# Minibinder variants against the helical domain of PI3K-C2γ

The binder covers a surface of loops and adjoining helices on the PIK helical domain of mouse phosphatidylinositol 3-kinase C2 domain-containing subunit gamma. Aromatic rings, prolines and exposed backbone groups line this surface, which meets helices 2 and 3 of the 63-residue minibinder. All structures and binding effects described here are computed, and none is measured.

Target sequence: RTDHEEPPRECLKHIAKLSQKKSPLLLSEEKRRYLWFYRLYCNNENSSLPLVLGSAPGWDEETVSEMHAILRRWTFSHPWEALGLLTSRFPDQDIREVAVQQLDTLLTDELLDCLPQLVQAVKFEWNLESPLVELLPRRPLQSIRVAHCLYWLLRDAQGEAYFKSWYQELLAALQFC

Starting binder sequence: MKAEEIKEFAERRFGGRDATYAFAIYREYKRAGGTEELLDRLEFLLKEVFSEEDAEEVAKRLR

The predicted pose of the binder on its target:
């Protein structure tokens, strides 16, 4: 009965082993299929949300609905774990919005550590009205250290010709604050 | 109508998981407003996974 149905121990060990690689891009198809198959056993103690969602078999509406269900019940151990959801691999605006909500709870030192990746994640937004783009000029108002770091990151980022105008607009928004 | 055309094109051209990913990007394009000025963004985001030629073709079919 319960002893015969203690399959989660072996499953949980395997999930944890497969999740040592934080990026879903590093998973073989076999490992990816295993994580998705056992997605209900994945949690913040044995895996990470970007890895579990990145293991999905695709982006059809049924799969996206299941991704949203996992997203709604997921408990983040640390807010910076949501960074992996702001890559090009997650085009879904609902997923990206939750990620920004988590990242908005970062303490100043934690935010500073994530700031380079947040600046780069702007490249994958549809426009300059997204939650991420709104976060970036807001947090500097609460800390000059963040404002200083963000200024130099934006200045460097505008060197990428395709994104130059976007990063110039962000830099202007920061300076008007 | 265009949604089904893009889905069918993606299924023929990319196949499998990649096709659903391309269509998911198209769905987010529509959620962002689906404007002509967003087509350059759609093309860029598709190029993160697909060839430049395929991404340009999807954008062209939407113009």
């Amino acid at each position: 009965r319960t002893d015969h149905e203690e399959p989660p121990r072996e499953c949980l060990k395997h999930i944890a082993k497969l999740s040592q690689k934080k990026s879903p891009l590093l998973l073989s198809e076999e490992k990816r299929r295993y994580l998705w198959f056992y997605r209900l056993y994945c949690n913040n103690e044995n895996s990470s949300l970007p890895l579990v969602l990145g293991s999905a078999p695709g982006w059809d509406e049924e799969t996206v609905s299941e991704m949203h269900a996992i997203l709604r019940r997921w408990t983040f151990s640390h807010p910076w774990e949501a960074l992996g959801l702001l890559t090009s691999r997650f085009p879904d605006q609902d997923i990206r919005e939750v990620a920004v909500q988590q990242l908005d709870t970062l303490l100043t030192d934690e935010l500073l550590d994530c700031l380079p990746q947040l600046v780069q994640a702007v490249k994958f937004e549809w426009n300059l009205e997204s939650p991420l783009v709104e976060l970036l000029p807001r947090r500097p108002l609460q800390s000059i250290r963040v404002a200083h770091c963000l200024y130099w990151l934006l200045r460097d980022a505008q060197g990428e010709a395709y994104f130059k105008s976007w990063y110039q607009e962000l830099l202007a928004a920061l300076q008007f604050c | 109508m265009k949604a089904e055309e893009i889905k069918e094109f993606a299924e023929r051209r990319f196949g499998g998981r990649d096709a659903t990913y391309a269509f998911a990007i198209y769905r987010e394009y529509k959620r962002a407003g689906g404007t002509e000025e967003l087509l350059d963004r759609l093309e860029f985001l598709l190029k993160e996974v697909f060839s430049e030629e395929d991404a340009e073709e999807v954008a062209k079919r939407l113009r």

Each candidate is made from and compared with the working design, the best so far. Target residues are labelled as such; all others belong to the binder.

## 1. T20V and D40L

Given T20V and D40L, the model expects greatly diminished binding. In the working design, T20 rests against target W59 and D60 and hydrogen-bonds to the former's backbone, while the D40 backbone bonds to target Y162. Valine lacks threonine's hydroxyl, which may matter, but the candidate cannot be placed reliably and neither mutation is isolated.

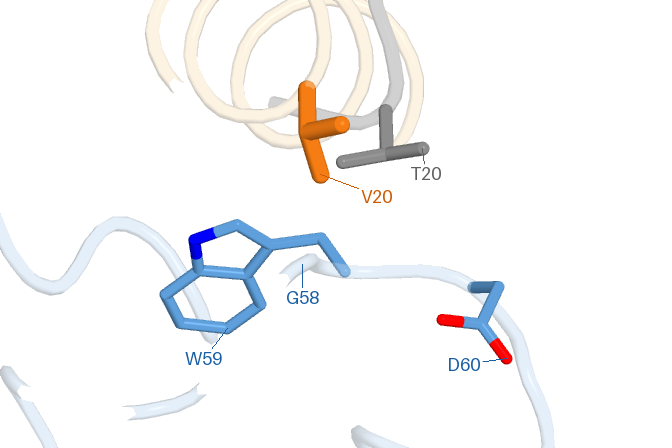
T20V beside target G58, W59 and D60, with the old side chain gray, the new one orange and target residues blue. Throughout, dashed lines are the polar contacts of just the one model drawn; a bond that most other predictions lack is treated as absent in the text.

## 2. Y29F and E48S

Y29F with E48S: probably a worse binder, as modelled. F29 keeps the ring contact with target W126. E48 lies against target S88 and F124, whereas the shorter serine only hydrogen-bonds to target S88, so reduced packing may be responsible.

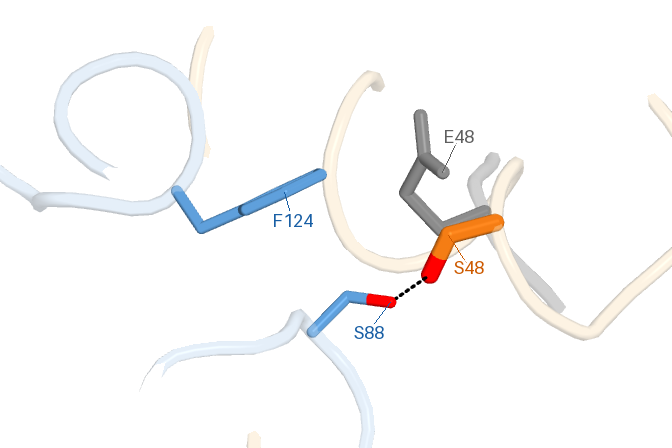
E48S beside target S88 and F124.

## 3. Y21W, R27V and E28Y

Y21W, R27V and E28Y appear to leave predicted affinity far lower. The original residues hydrogen-bond to the target backbone at S88, W59 and Q93, respectively. Valine's side chain cannot make such a bond, and the larger rings may fit poorly, but without a dependable pose the cause remains open.

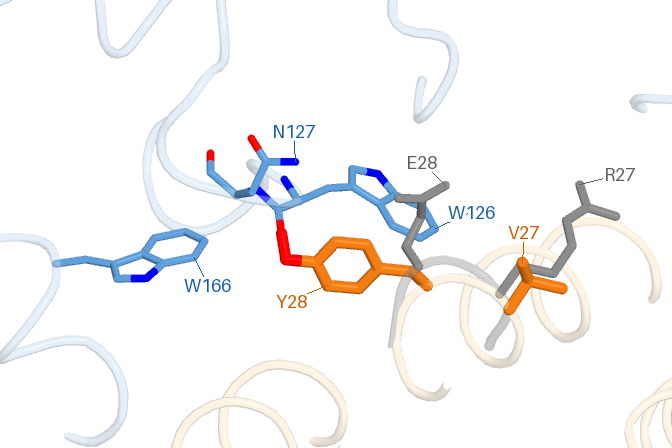
E28Y and R27V near target W126, N127 and W166, with the old binder laid onto the new pose.

## 4. L38T

The L38T candidate is predicted to associate about as readily as the working design, and is not kept. Both leucine and threonine only graze target W126, which suggests that this position contributes little directly.

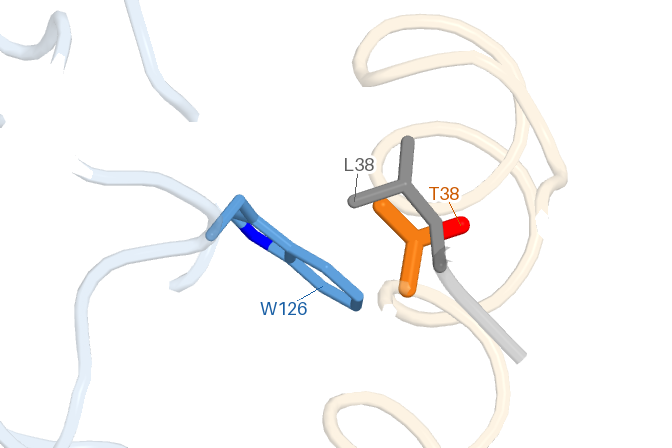
L38T beside target W126.

## 5. A19S, T20S and L42F

By the model's reckoning, A19S, T20S and L42F give about as good a binder as the working design, which stays unchanged. Position 19 makes no lasting target contact, and F42 meets target W126 as leucine does. S20 preserves the bond to the backbone of target W59, consistent with a small hydroxyl side chain sufficing here.

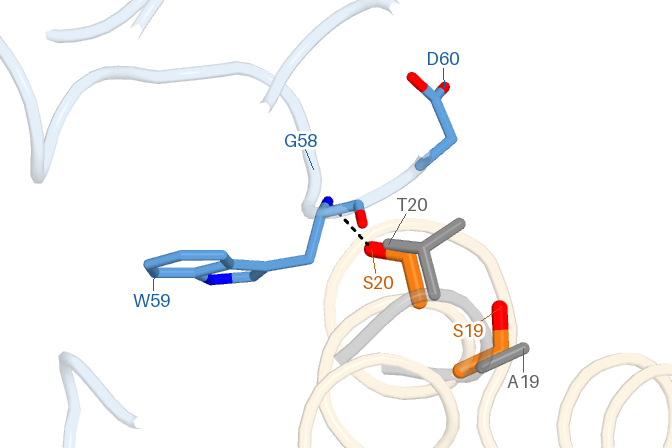
T20S and A19S with target G58, W59 and D60.

## 6. T20Q and R31H

What T20Q and R31H do is reduce predicted binding. Q20 still bonds to the backbone of target W59. H31, shorter than arginine and usually neutral, gives up the salt bridge to target D94 and finds no stable replacement. Either mutation could account for the decline.

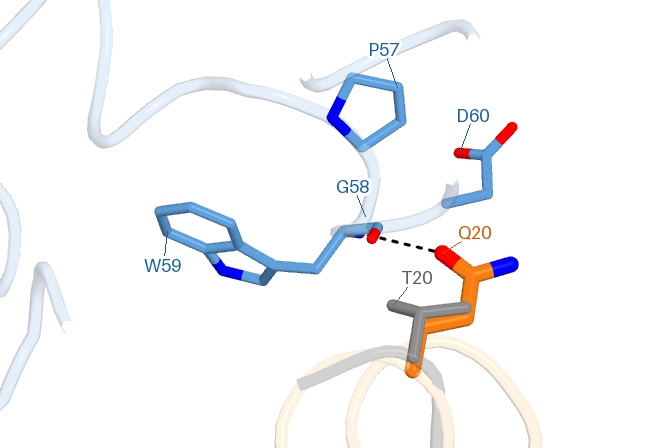
T20Q beside target P57, G58, W59 and D60.

## 7. Y29V and L45Y

Given Y29V and L45Y, binding is expected to fall sharply. V29 still touches target W126. L45 spans target F124 and W126, but tyrosine retains only the latter, and Y21 loses contact with target P91. A bulkier, more polar residue at 45 may unsettle this hydrophobic patch, although Y29V could contribute.

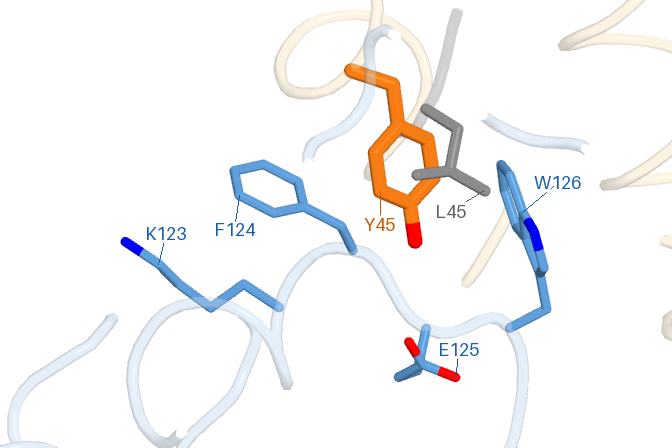
L45Y beside target K123, F124, E125 and W126.

## 8. Y21A and L45Y

Y21A with L45Y: a far worse predicted binder. Alanine merely brushes target W59, abandoning tyrosine's contacts with target S88, R89 and P91. Y45 now reaches target S88 and P91 as well as F124 and W126, but apparently cannot compensate. Both candidates carrying L45Y fare badly, though neither isolates it.

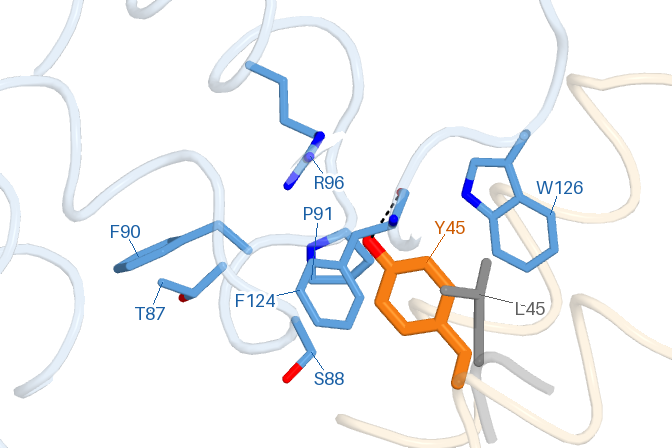
L45Y among target S88, P91, F124 and W126.

## 9. T20H

T20H alone appears to leave modelled affinity far lower. Histidine keeps the bond to the backbone of target W59 and adds contacts with target G58 and M67. Neighbouring Y21, however, loses its packing against target W59 and its bond to target S88. The ring probably shifts the binder, gaining local contacts at the expense of overall fit.

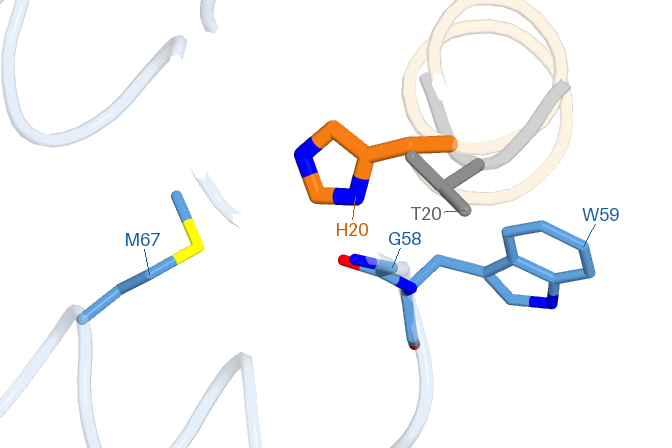
T20H beside target G58, W59 and M67, with the old binder laid onto the new pose.

## 10. L38M and R41W

The candidate with L38M and R41W is predicted to associate less readily than the working design. M38 remains peripheral. R41 hydrogen-bonds to the target backbone at K123 and E125 while lying against target W126 and W166. Tryptophan keeps that packing but forms neither bond, a plausible source of the loss.

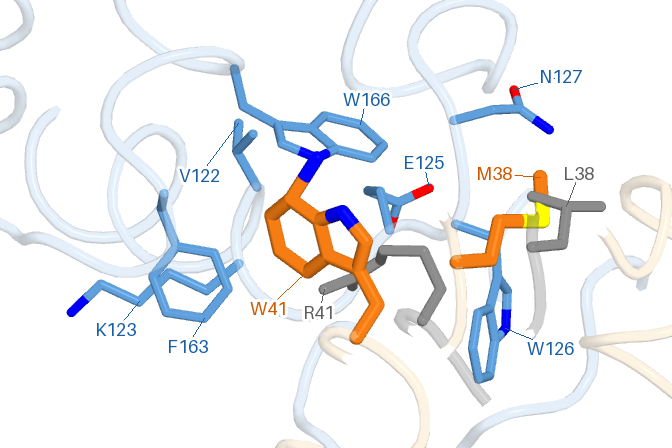
R41W and L38M near target K123, E125, W126, N127 and W166.

## 11. A24M, I25F and R41L

By the model's reckoning, A24M, I25F and R41L make a weaker binder. M24 adds target D92 to its contact with target W59, while F25 keeps target P91 but loses W126. L41 sits against target W126 and F163 without arginine's hydrogen bonds, again suggesting that packing alone is insufficient there.

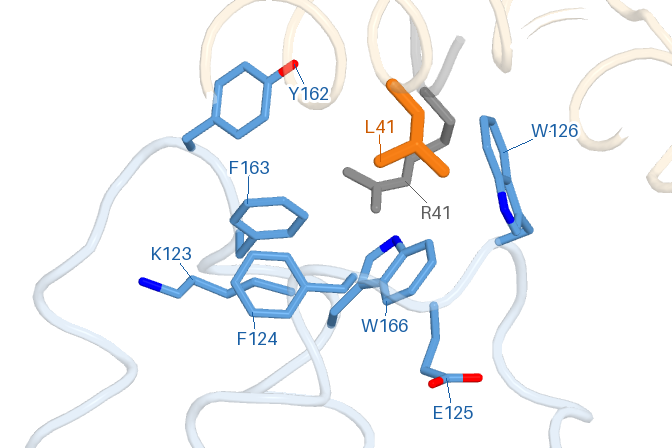
R41L beside target K123, E125, W126, F163 and W166.

## 12. R17Y and R41W

The effect of R17Y and R41W is to reduce computed binding. Y17 trades arginine's bonds to the target backbone at G54 and A56 for packing and a hydrogen bond with target W59. W41 only skims target W126, from which E28 and Y29 also separate. Disruption around that target ring seems the likelier cause.

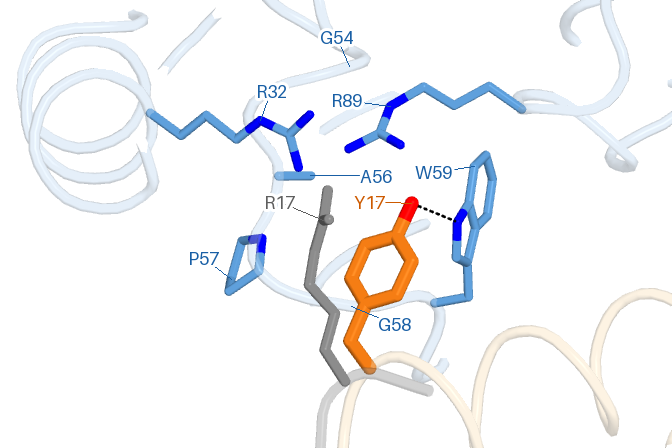
R17Y near target R32, G54, A56, P57, G58 and W59.

## 13. I25Y and L38Y

Given I25Y and L38Y, the model expects diminished binding. Y38 engages target W126 and N127. Y25 loses target W126 and bonds to the backbone of target S88, while Y21 gives up that bond and its contact with target P91. The larger ring at 25 may compete with Y21 for space.

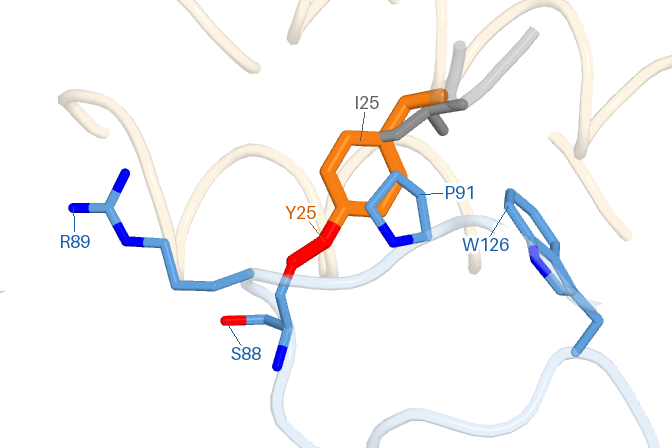
I25Y beside target S88, R89, P91 and W126.

## 14. T20Q

T20Q alone: a worse binder in the prediction. Glutamine bonds to the target backbone at both W59 and D60, but threonine's packing against the latter disappears, as does that of F44 against target Y162. Together with T20H, this suggests limited room at position 20. It also means that candidate 6 cannot establish a cost for R31H.

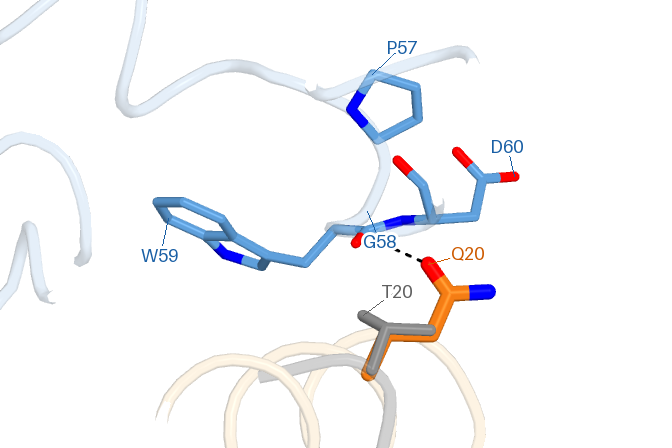
T20Q with target P57, G58, W59 and D60.

## 15. R17Y and E48Q

R17Y and E48Q appear to leave predicted affinity higher, and both enter the working design. Tyrosine removes a positive charge near target R32, keeps contact with target P57 and G58, and adds packing and a hydrogen bond with target W59. Q48 touches target S88 and F124 just as glutamate does. The contacts point to R17Y without isolating it, and strengthen the suspicion that R41W hampers candidate 12.

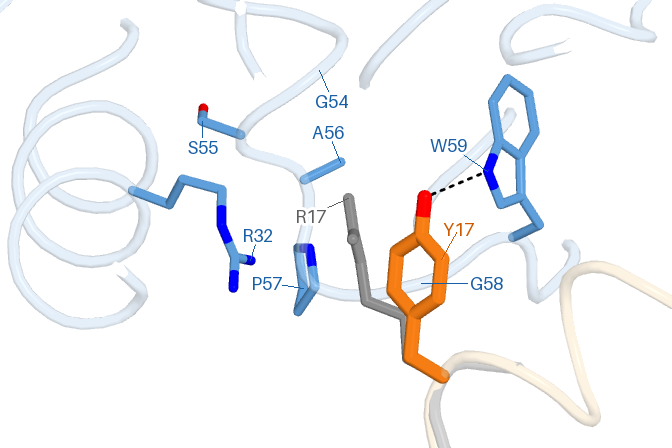
R17Y beside target R32 and the target loop from G54 to W59.

## 16. Y21L

The Y21L candidate is predicted to associate slightly more readily, and becomes the working design. Leucine retains target W59 and P91 but gives up target R89 and the bond to target S88, against which V49 now settles. Hydrophobic filling may therefore matter more here than tyrosine's hydroxyl, although the contacts do not clearly explain the gain.

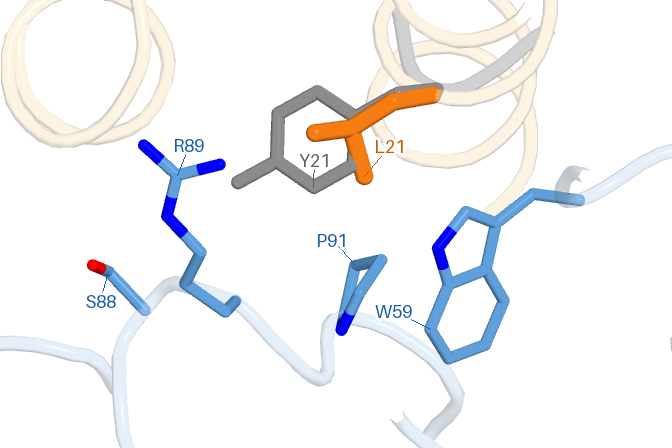
Y21L beside target W59, S88, R89 and P91.

## 17. R27V, L42W and F44V

By the model's reckoning, R27V, L42W and F44V make a much weaker binder. V27 loses the bond to the backbone of target W59, and V44 keeps target Y162 and F163 but no longer reaches F124. W42 still meets target W126, while Y29 and A32 lose it. Poorer coverage of the target's aromatic rings is a possible cause.

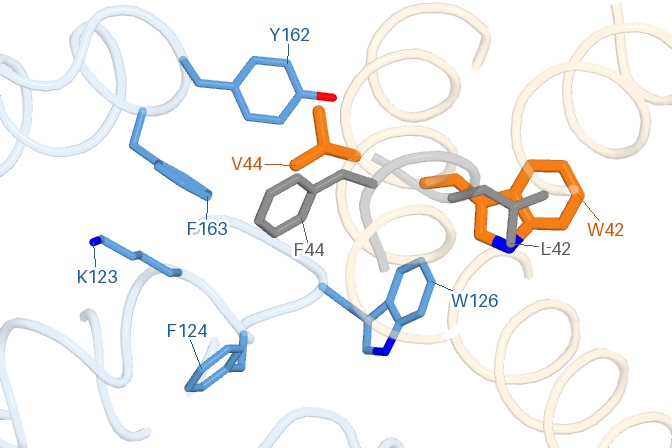
F44V and L42W among target K123, F124, W126, Y162 and F163.

## 18. K2S, I6F and E56K

What K2S, I6F and E56K do is boost predicted binding slightly, and all are carried forward. They lie in a loop, helix 1 and helix 4, respectively, with no sustained target contact before or after. At the interface, R27 loses its bond to target W59, so the contacts leave the improvement unexplained.

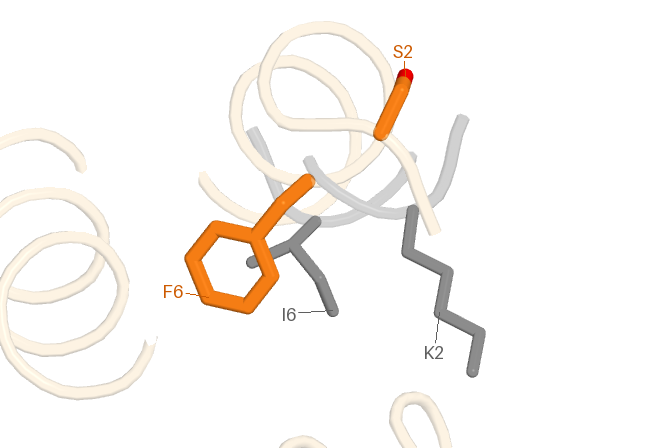
K2S and I6F, with no target residue close enough to be drawn.

## 19. Y17Q and F44I

Given Y17Q and F44I, the model expects greatly diminished binding. Q17 hydrogen-bonds to target R32 and A56 but loses target W59. F44 spans target K123, F124, Y162 and F163, whereas isoleucine retains only the last. The salt bridge from R31 to target D94 also breaks. Removing both rings plausibly loosens both binding helices.

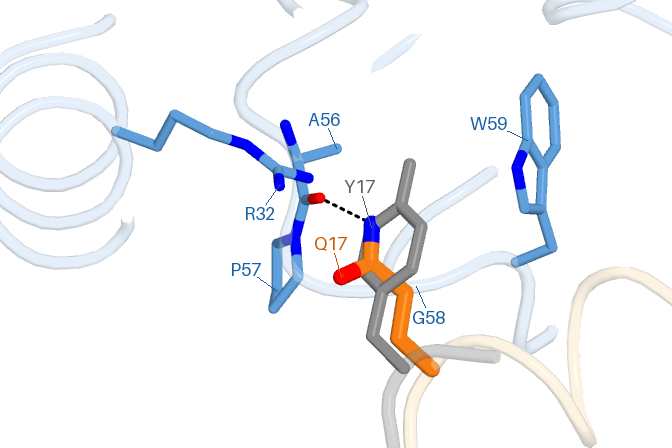
Y17Q beside target R32, A56, P57, G58 and W59.

## The best design and what the target favors

Candidate 18 is the best overall, carrying K2S, I6F, R17Y, Y21L, E48Q and E56K. Its interface is modelled with confidence, and its predicted binding is far better than that of the starting design.

Final sequence: MSAEEFKEFAERRFGGYDATLAFAIYREYKRAGGTEELLDRLEFLLKQVFSEEDAKEVAKRLR

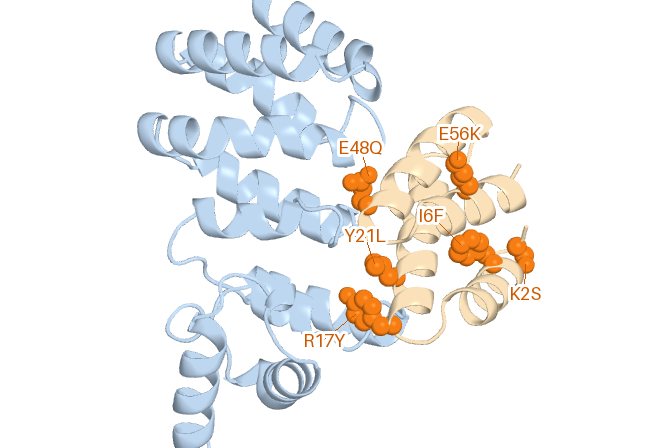
The final complex, with the target pale blue, the binder pale orange and side chains that differ from the start as orange spheres.

On helix 2, the predictions favor a close fit around target W59 and P91. This means tyrosine rather than a positive charge at 17, a small hydroxyl side chain at 20, leucine at 21 and probably isoleucine at 25. R31 pairs with target D94, though the value of that bridge is not isolated.

On helix 3, they favor arginine at 41, which combines hydrogen bonds to the target backbone with packing against target W126 and W166. Phenylalanine at 44 and leucine at 45 cover the aromatic patch around target F124, and glutamine at 48 is long enough to reach it. These preferences are inferred from combined mutations and are correspondingly less certain.

The clearest thing to avoid is a larger residue at 20. The predictions also lean against aromatic rings at 25 and 45, alanine at 21, hydrophobic replacements at 41 and smaller side chains at 44. Throughout, they tend to favor side chains that fit without displacing their neighbours' contacts.